Mutating a minibinder against a histidine phosphatase family protein

The target was a histidine phosphatase family protein from the Terrabacteria group.

Target sequence: MATLHLVRHGESEWNLAGRVQGQSPEAGALTPRGLDQAAGAAALLAQRNPRAEAIFSSDLPRARQTADVIAAALGLPVREDPRLREQDLGCLEGLRLADPLGEGVVHDEIERLWREPWRRPGDGESITDLYERIHGTLKEYAGQGRELILVAHGGPVRVAMTTADPRLREPVPRVAVGNATVTTVDH

Starting binder: MAVKDDDKLIEKIIIRTEDDPDNPIEIEIYEGEDNIGAVIIKKGKRVVRIEGFAENPYVIIELP

Modelled complex:
């Protein structure tokens, strides 16, 4: 039996700024609040999951910093795995989710990608691409038969939780969890 | 902040959809120290546990 603990990274600079992050190299690191949130996730994991064997992390700085906080608390090594990255949001990266007038045009376009999972934001990934990458990665980890901590992002959590199949052009219903939330799935 | 054996169940929601009526979605919400401690989602044999709400007190789940 495998147990996977999928952790959404703590608050990042672009979470606070309300900007679309994706895989942008300009998306910043954790805020001080994000570091505190990561410490909370670490404490939760240490208390409830003392048998966790290893930590794998998206190599994006916000995820890696979260993983490092967890690793220090648990005494486990971190291995980076770029397959855990957020969706490549292409031309949407860096855009504000809402403008000063309160219009959610960018947010609506992102949610459109989830309703029409074949669409690509410019040269980025479709939701189908993300789904295939994340499900393939999680299947490999689950096949190890270990209890693992995987530090990733909101998009990966949403595709991991869904029962929809975007490969069949099915919309993926919204799932949003707070920063540093731990989503646990047994296999 | 995590679900414990003695954590209090605040709410249980059972949702049966027309497309899969034999496998309802069951959502259980447990009390935490400062807020919601855990959300457990069950459908058939699949169980997902979501924890860690003290700093970020939300979970949004759109029903199919």
């Amino acid at each position: 039996m495998a147990t996977l603990h999928l952790v959404r990274h703590g608050e990042s600079e672009w979470n606070l700024a309300g900007r679309v992050q994706g895989q942008s190299p300009e998306a910043g690191a954790l805020t001080p609040r994000g570091l505190d949130q990561a410490a909370g996730a670490a404490a939760l994991l240490a208390q409830r999951n003392p048998r966790a064997e290893a930590i794998f992390s998206s190599d994006l700085p916000r995820a890696r910093q979260t993983a490092d906080v967890i690793a220090a608390a648990l005494g486990l090594p971190v291995r980076e795995d770029p397959r855990l990255r957020e969706q490549d949001l292409g031309c949407l990266e860096g855009l504000r989710l809402a403008d000063p007038l309160g219009e959610g045009v960018v947010h609506d376009e992102i949610e459109r990608l989830w309703r029409e999972p074949w669409r690509r934001p410019g040269d980025g990934e479709s939701i189908t691409d993300l789904y295939e990458r994340i499900h393939g990665t999680l299947k490999e980890y689950a096949g190890q038969g270990r209890e693992l901590i995987l530090v990733a992002h909101g998009g990966p959590v949403r595709v991991a939780m869904t029962t929809a199949d975007p490969r069949l052009r099915e919309p993926v219903p919204r799932v949003a969890v707070g920063n540093a939330t731990v989503t646990t799935v047994d296999h | 902040m995590a679900v414990k054996d003695d954590d209090k169940l605040i709410e249980k929601i059972i949702i049966r959809t027309e497309d899969d009526p034999d496998n309802p979605i069951e959502i259980e919400i447990y009390e935490g120290e400062d807020n919601i401690g855990a959300v457990i989602i069950k459908k058939g044999k699949r169980v997902v546990r979501i924890e860690g709400f003290a700093e970020n007190p939300y979970v949004i789940i759109e029903l199919p």

All structures and binding effects here were predicted by computation, and none is an experimental finding.

1. K4Y/I60E was expected to enhance affinity. In a binder loop, K4 had held a positive charge near target R48, whereas tyrosine hydrogen-bonded to that arginine, plausibly relieving repulsion. On strand 5, I60 had rested against target R174 and A176 and paired with the A176 backbone, while glutamate only grazed them. The pose shifted, and neither mutation could be credited alone. This variant became the parent.

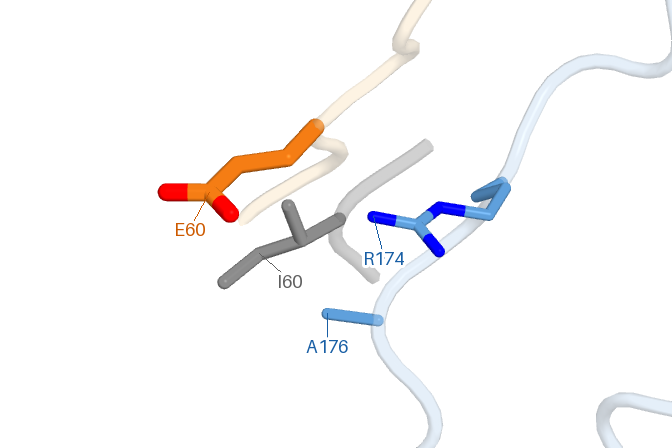
I60E beside target R174 and A176, with the old side chain gray, the new one orange and target residues blue. Throughout, dashed lines are the polar contacts of just the one model drawn; some don't hold up in repeat predictions, and the text doesn't count them.

2. E33K/P57M came out ahead in the prediction. Binder position 33, on strand 2, made no lasting contact either way, and the new loop methionine merely brushed target T181. The gain may have come from a shift in pose: binder D7 formed a salt bridge with target R48 and binder N56 hydrogen-bonded to target Q37, although Y4's hydrogen bond and E55's salt bridge to target R33 disappeared. Both mutations were kept.

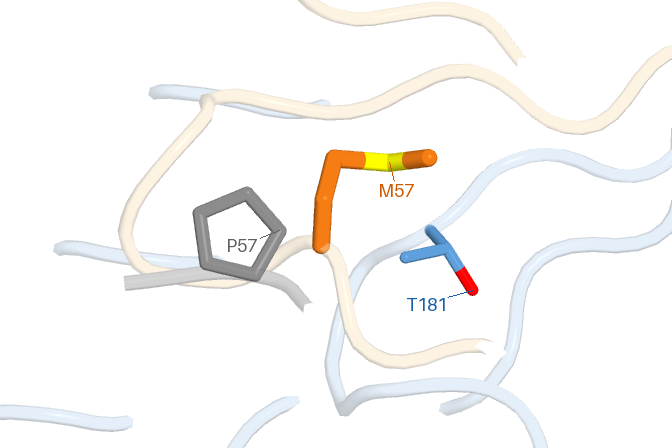
P57M near target T181, with the old binder laid onto the new pose.

3. K45N/E55W left predicted affinity about the same. Binder loop position 45 stayed clear of the target. E55 had only skimmed target R33, and tryptophan settled against target Q37, but the added contact brought no evident benefit. The parent stayed.

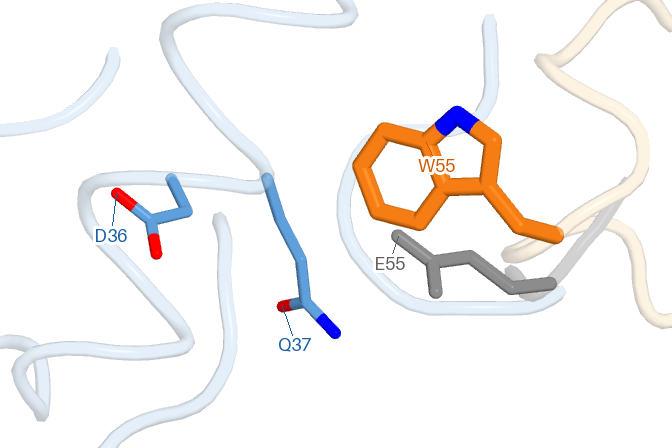
E55W with target D36 and Q37.

4. F53H/V59I outperformed the parent in silico. On binder strand 4, F53 had lain against target G40. Histidine kept that contact and added a hydrogen bond to the glycine's backbone, which is accessible because glycine has no side chain. Position 59 touched target A176 only lightly either way. Histidine was thus the likelier contributor, though it was not tested alone, and both mutations were carried forward.

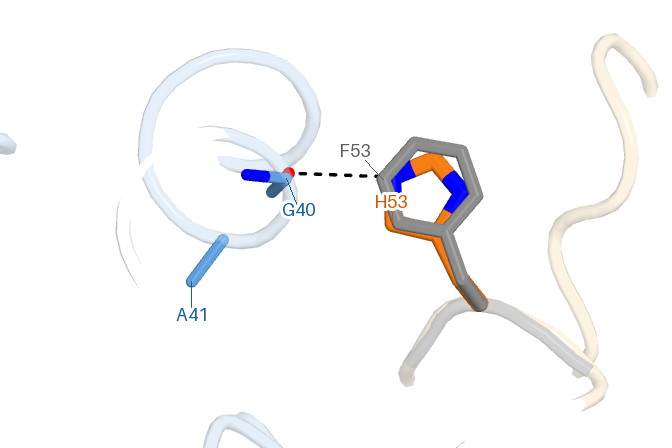
F53H with target G40 and A41.

5. R49K/E51G was computed to be highly unfavorable. In the parent, these strand 4 residues paired with the backbone of target T184 and V182, and E51 also met target L44 and formed a salt bridge with target R48. The variant could not be placed reliably. Glycine removed the acid and may have loosened the strand, though lysine could have shared the blame.

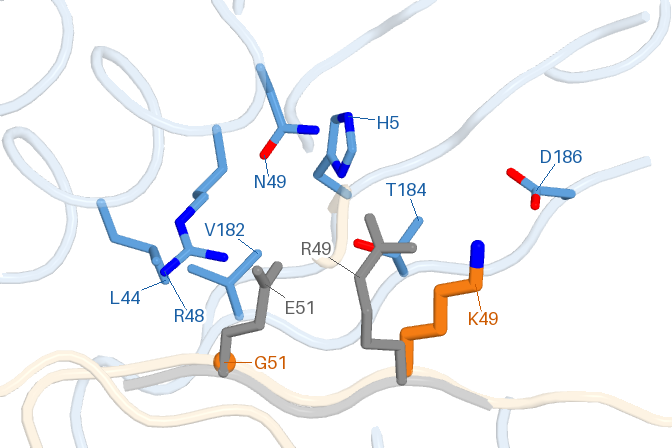
R49K/E51G near target L44, R48, V182 and T184.

6. E51D alone was expected to reduce affinity. Aspartate preserved the salt bridge, the L44 contact and the backbone pairing. However, binder I36 lost touch with target R48, and binder R49 left target T184 and lay near R48's like charge. The shorter acid may have satisfied the arginine only at its neighbors' expense.

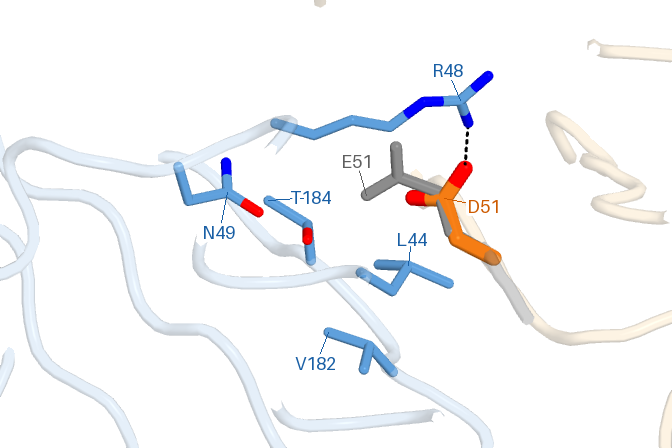
E51D with target L44, R48 and V182.

7. R46K/V48T came out level with the parent, which was retained. On strand 4, R46 had hydrogen-bonded to the backbone of target A160, and lysine reached that of A160, M161 and T162. Threonine, shaped much like valine, kept position 48 against target M161. Both conservative replacements appeared tolerable in this combination.

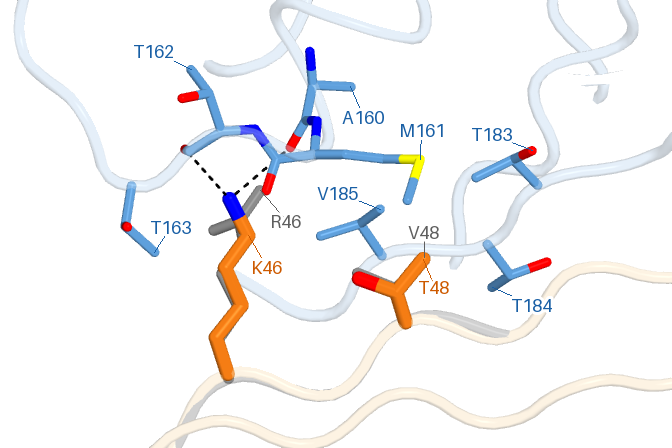
R46K/V48T near target A160, M161, T162 and T163.

8. V47M/R49N fell far behind in the prediction. Binder V47's backbone pairing with target D186 vanished with methionine. Asparagine at 49 still paired with target T184 but lost the arginine's close fit against it. Valine favors strands, so its replacement may have frayed the pairing, although the two effects were not separated.

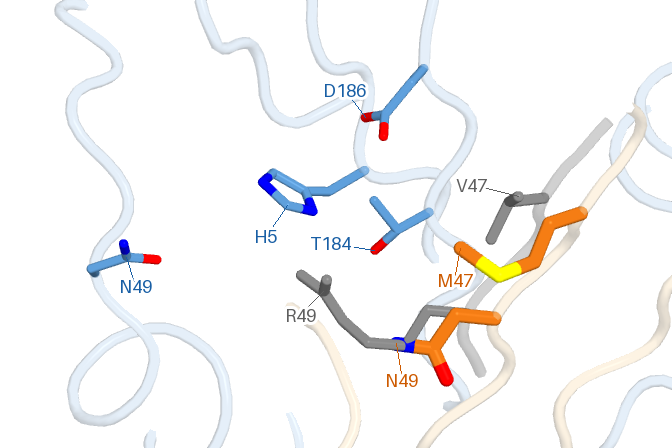
V47M/R49N near target T184 and D186.

9. Y4G/D7N was expected to hurt binding. Binder Y4 had leaned on target R48 and hydrogen-bonded to its backbone and to target N49, while D7 supplied a salt bridge to R48. Neither replacement held a steady contact. Removing the ring and the charge together probably released this loop from the target.

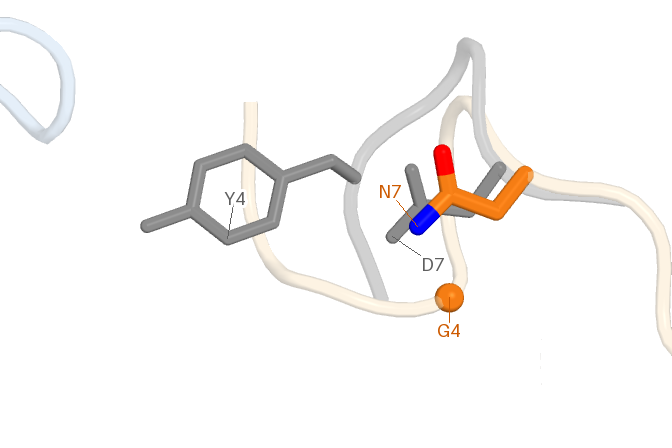
Y4G/D7N, with the old binder laid onto the new pose and no target residue close enough to draw.

10. H53L severely underperformed in silico. Leucine lost both the hydrogen bond and the snug contact with target G40, and the pose moved. Since phenylalanine had also rested there, the site seemed to suit a flat ring better than a branched aliphatic side chain.

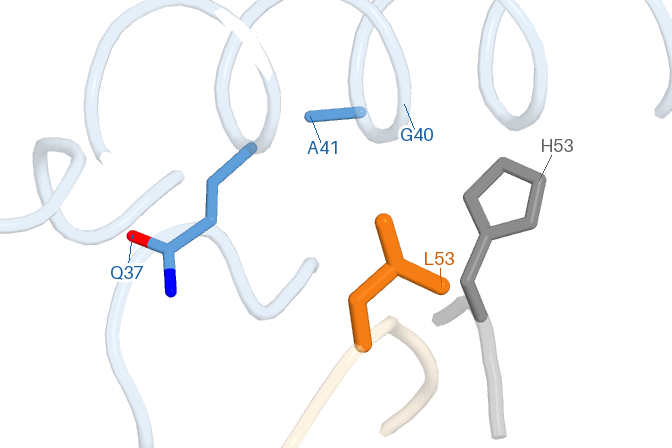
H53L with target Q37, G40 and A41.

11. D34L/E51Q was computed to be unfavorable. Binder loop position 34 stayed at the fringe of target Q47. Glutamine at 51 kept the L44 contact and backbone pairing but traded the salt bridge to target R48 for a hydrogen bond. With E51D, this suggested that charge and length both mattered, though D34L may have contributed.

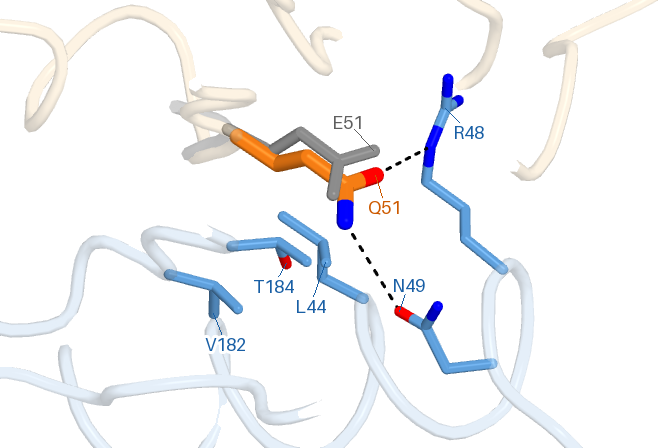
E51Q with target L44, R48 and V182.

12. R46F/E51D was expected to reduce affinity sharply. Phenylalanine lay against target M161 and T163 but could not reproduce R46's hydrogen bond to A160. This time D51 also lacked the salt bridge to target R48. The setback exceeded that of E51D alone, implicating the loss of a donor at binder position 46.

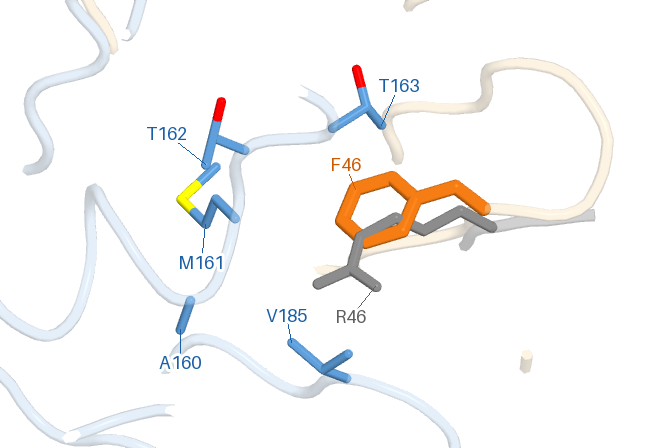
R46F near target A160, M161 and T163.

13. R46K/R49Q came out far behind in the prediction. Here lysine missed the backbone of target A160 and only brushed target D186, while glutamine kept the pairing with target T184 without nestling against it. Lysine had been tolerated earlier, so suspicion fell on R49Q or on the combination.

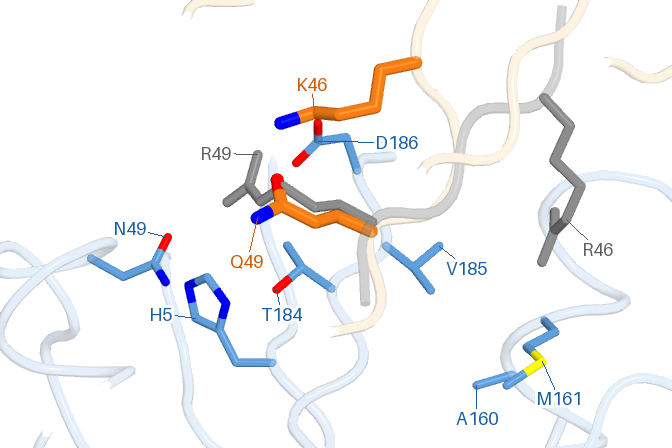
R46K/R49Q near target A160, M161, T184 and D186.

14. R46A was expected to hurt binding greatly. Alanine could not reach the backbone of target A160 and scarcely met T163, and binder E62 lost a hydrogen bond to target R174. This single mutation supported the inference that position 46 needed a long, positively charged donor for the carbonyls near the end of that target helix.

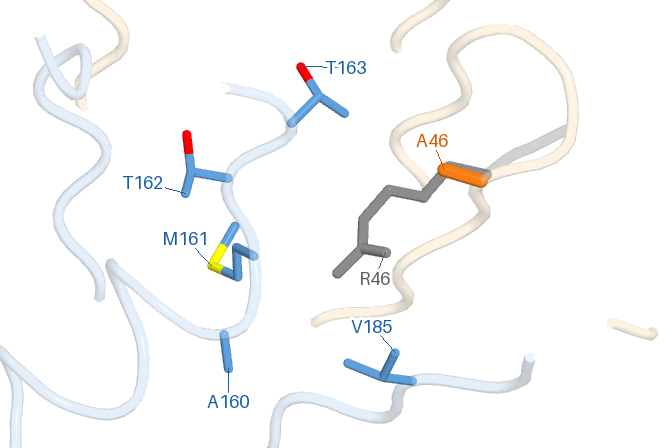
R46A near target A160, M161 and T163.

15. G37I was computed to be favorable and became the parent. Neither residue at this position on binder strand 3 made steady contact with the target. Elsewhere, binder E60 settled against target R174 and binder R49 eased away from target T184. The contacts did not clearly explain the gain, but isoleucine may have stiffened a strand that glycine left flexible.

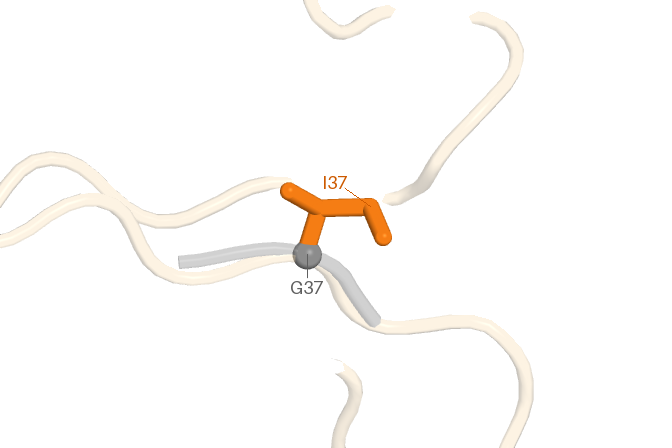
G37I, with no target residue close enough to draw.

16. A38V made no appreciable difference in silico and was not kept. Both residues, on strand 3, only skirted target R48. Binder R49 gained a hydrogen bond to target N49 while binder V47 lost its pairing with target D186, among changes that may have offset each other.

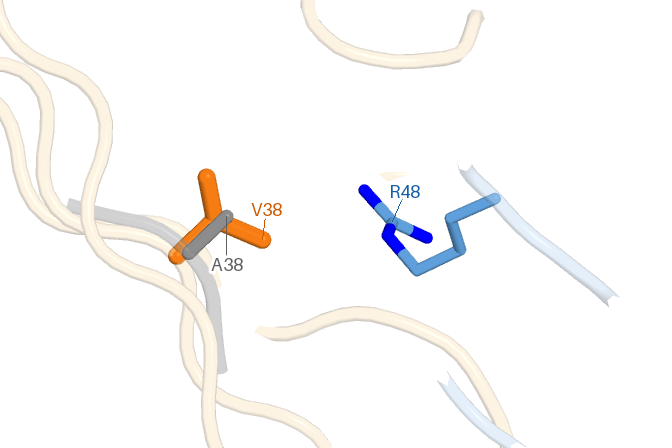
A38V beside target R48.

17. E51K/E62D heavily underperformed the parent in silico. Binder E51 had formed the salt bridge with target R48, and loop residue E62 had lain along target P173 and R174, hydrogen-bonding to the latter's backbone. No dependable binding arrangement emerged. Repulsion between lysine and R48 was a plausible cause, but shortening E62 could also have mattered.

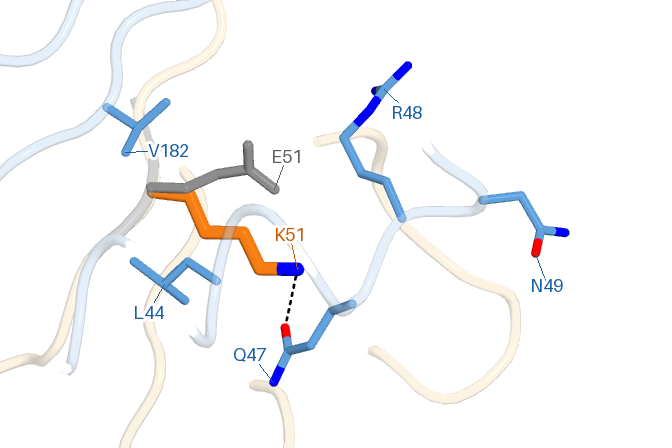
E51K near target L44, R48 and V182.

18. N56D was computed to be roughly neutral. Like asparagine, aspartate in this binder loop lay against target Q37 and hydrogen-bonded to it. Either can accept a bond from glutamine, and the added charge offered no apparent advantage, so the parent stayed.

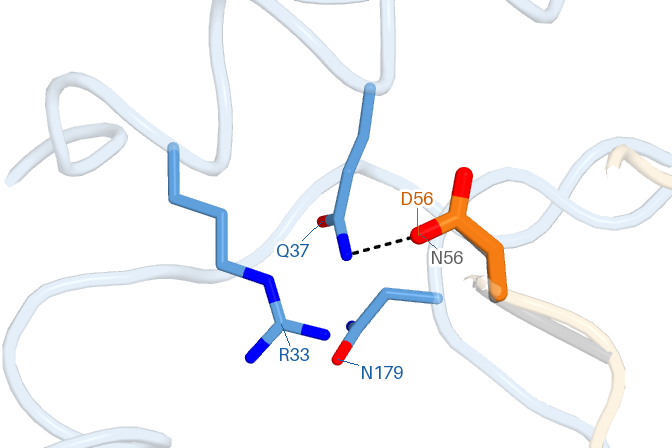
N56D with target R33, Q37 and N179.

The best design was variant 15, which carried K4Y/E33K/G37I/F53H/P57M/V59I/I60E. It came out far ahead of the start in the prediction, with a confidently modelled interface.

Final binder: MAVYDDDKLIEKIIIRTEDDPDNPIEIEIYEGKDNIIAVIIKKGKRVVRIEGHAENMYIEIELP

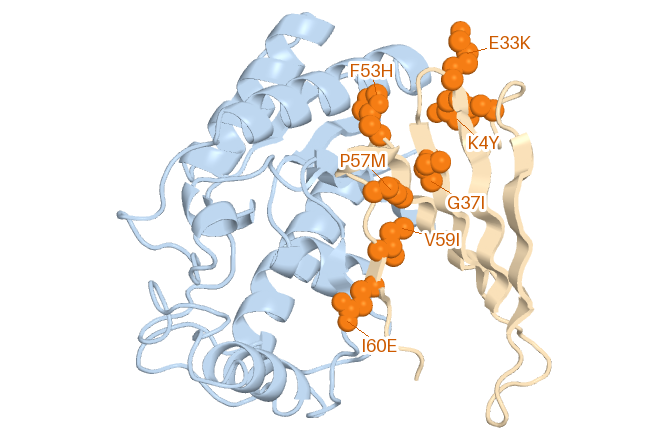
The final complex, with the target pale blue, the binder pale orange and side chains that differ from the start as orange spheres.

For this target, the predictions favored a binder that paired backbones along two stretches. Binder V47, R49 and E51 met target D186, T184 and V182, while binder Y58, E60 and E62 met target G178, A176 and R174, with E60 adding a salt bridge to R174. Hydrophobic V48 and I50 on the binder covered target M161.

Among side chains, the predictions favored glutamate at binder position 51, with a tyrosine at 4 and an acid at 7, all gathered around target R48. They also favored a long, basic donor at 46 for the backbone near target A160, a ring able to hydrogen-bond at 53 against target G40, and isoleucine over glycine at 37. Asparagine and aspartate served about equally at 56.

The changes to avoid were shortening, neutralizing or reversing the charge at binder position 51, removing the donor at 46, placing leucine at 53, and stripping Y4 and D7 together. Binder R49 also seemed best retained, since every variant replacing it fared much worse in the predictions, although each carried a second mutation.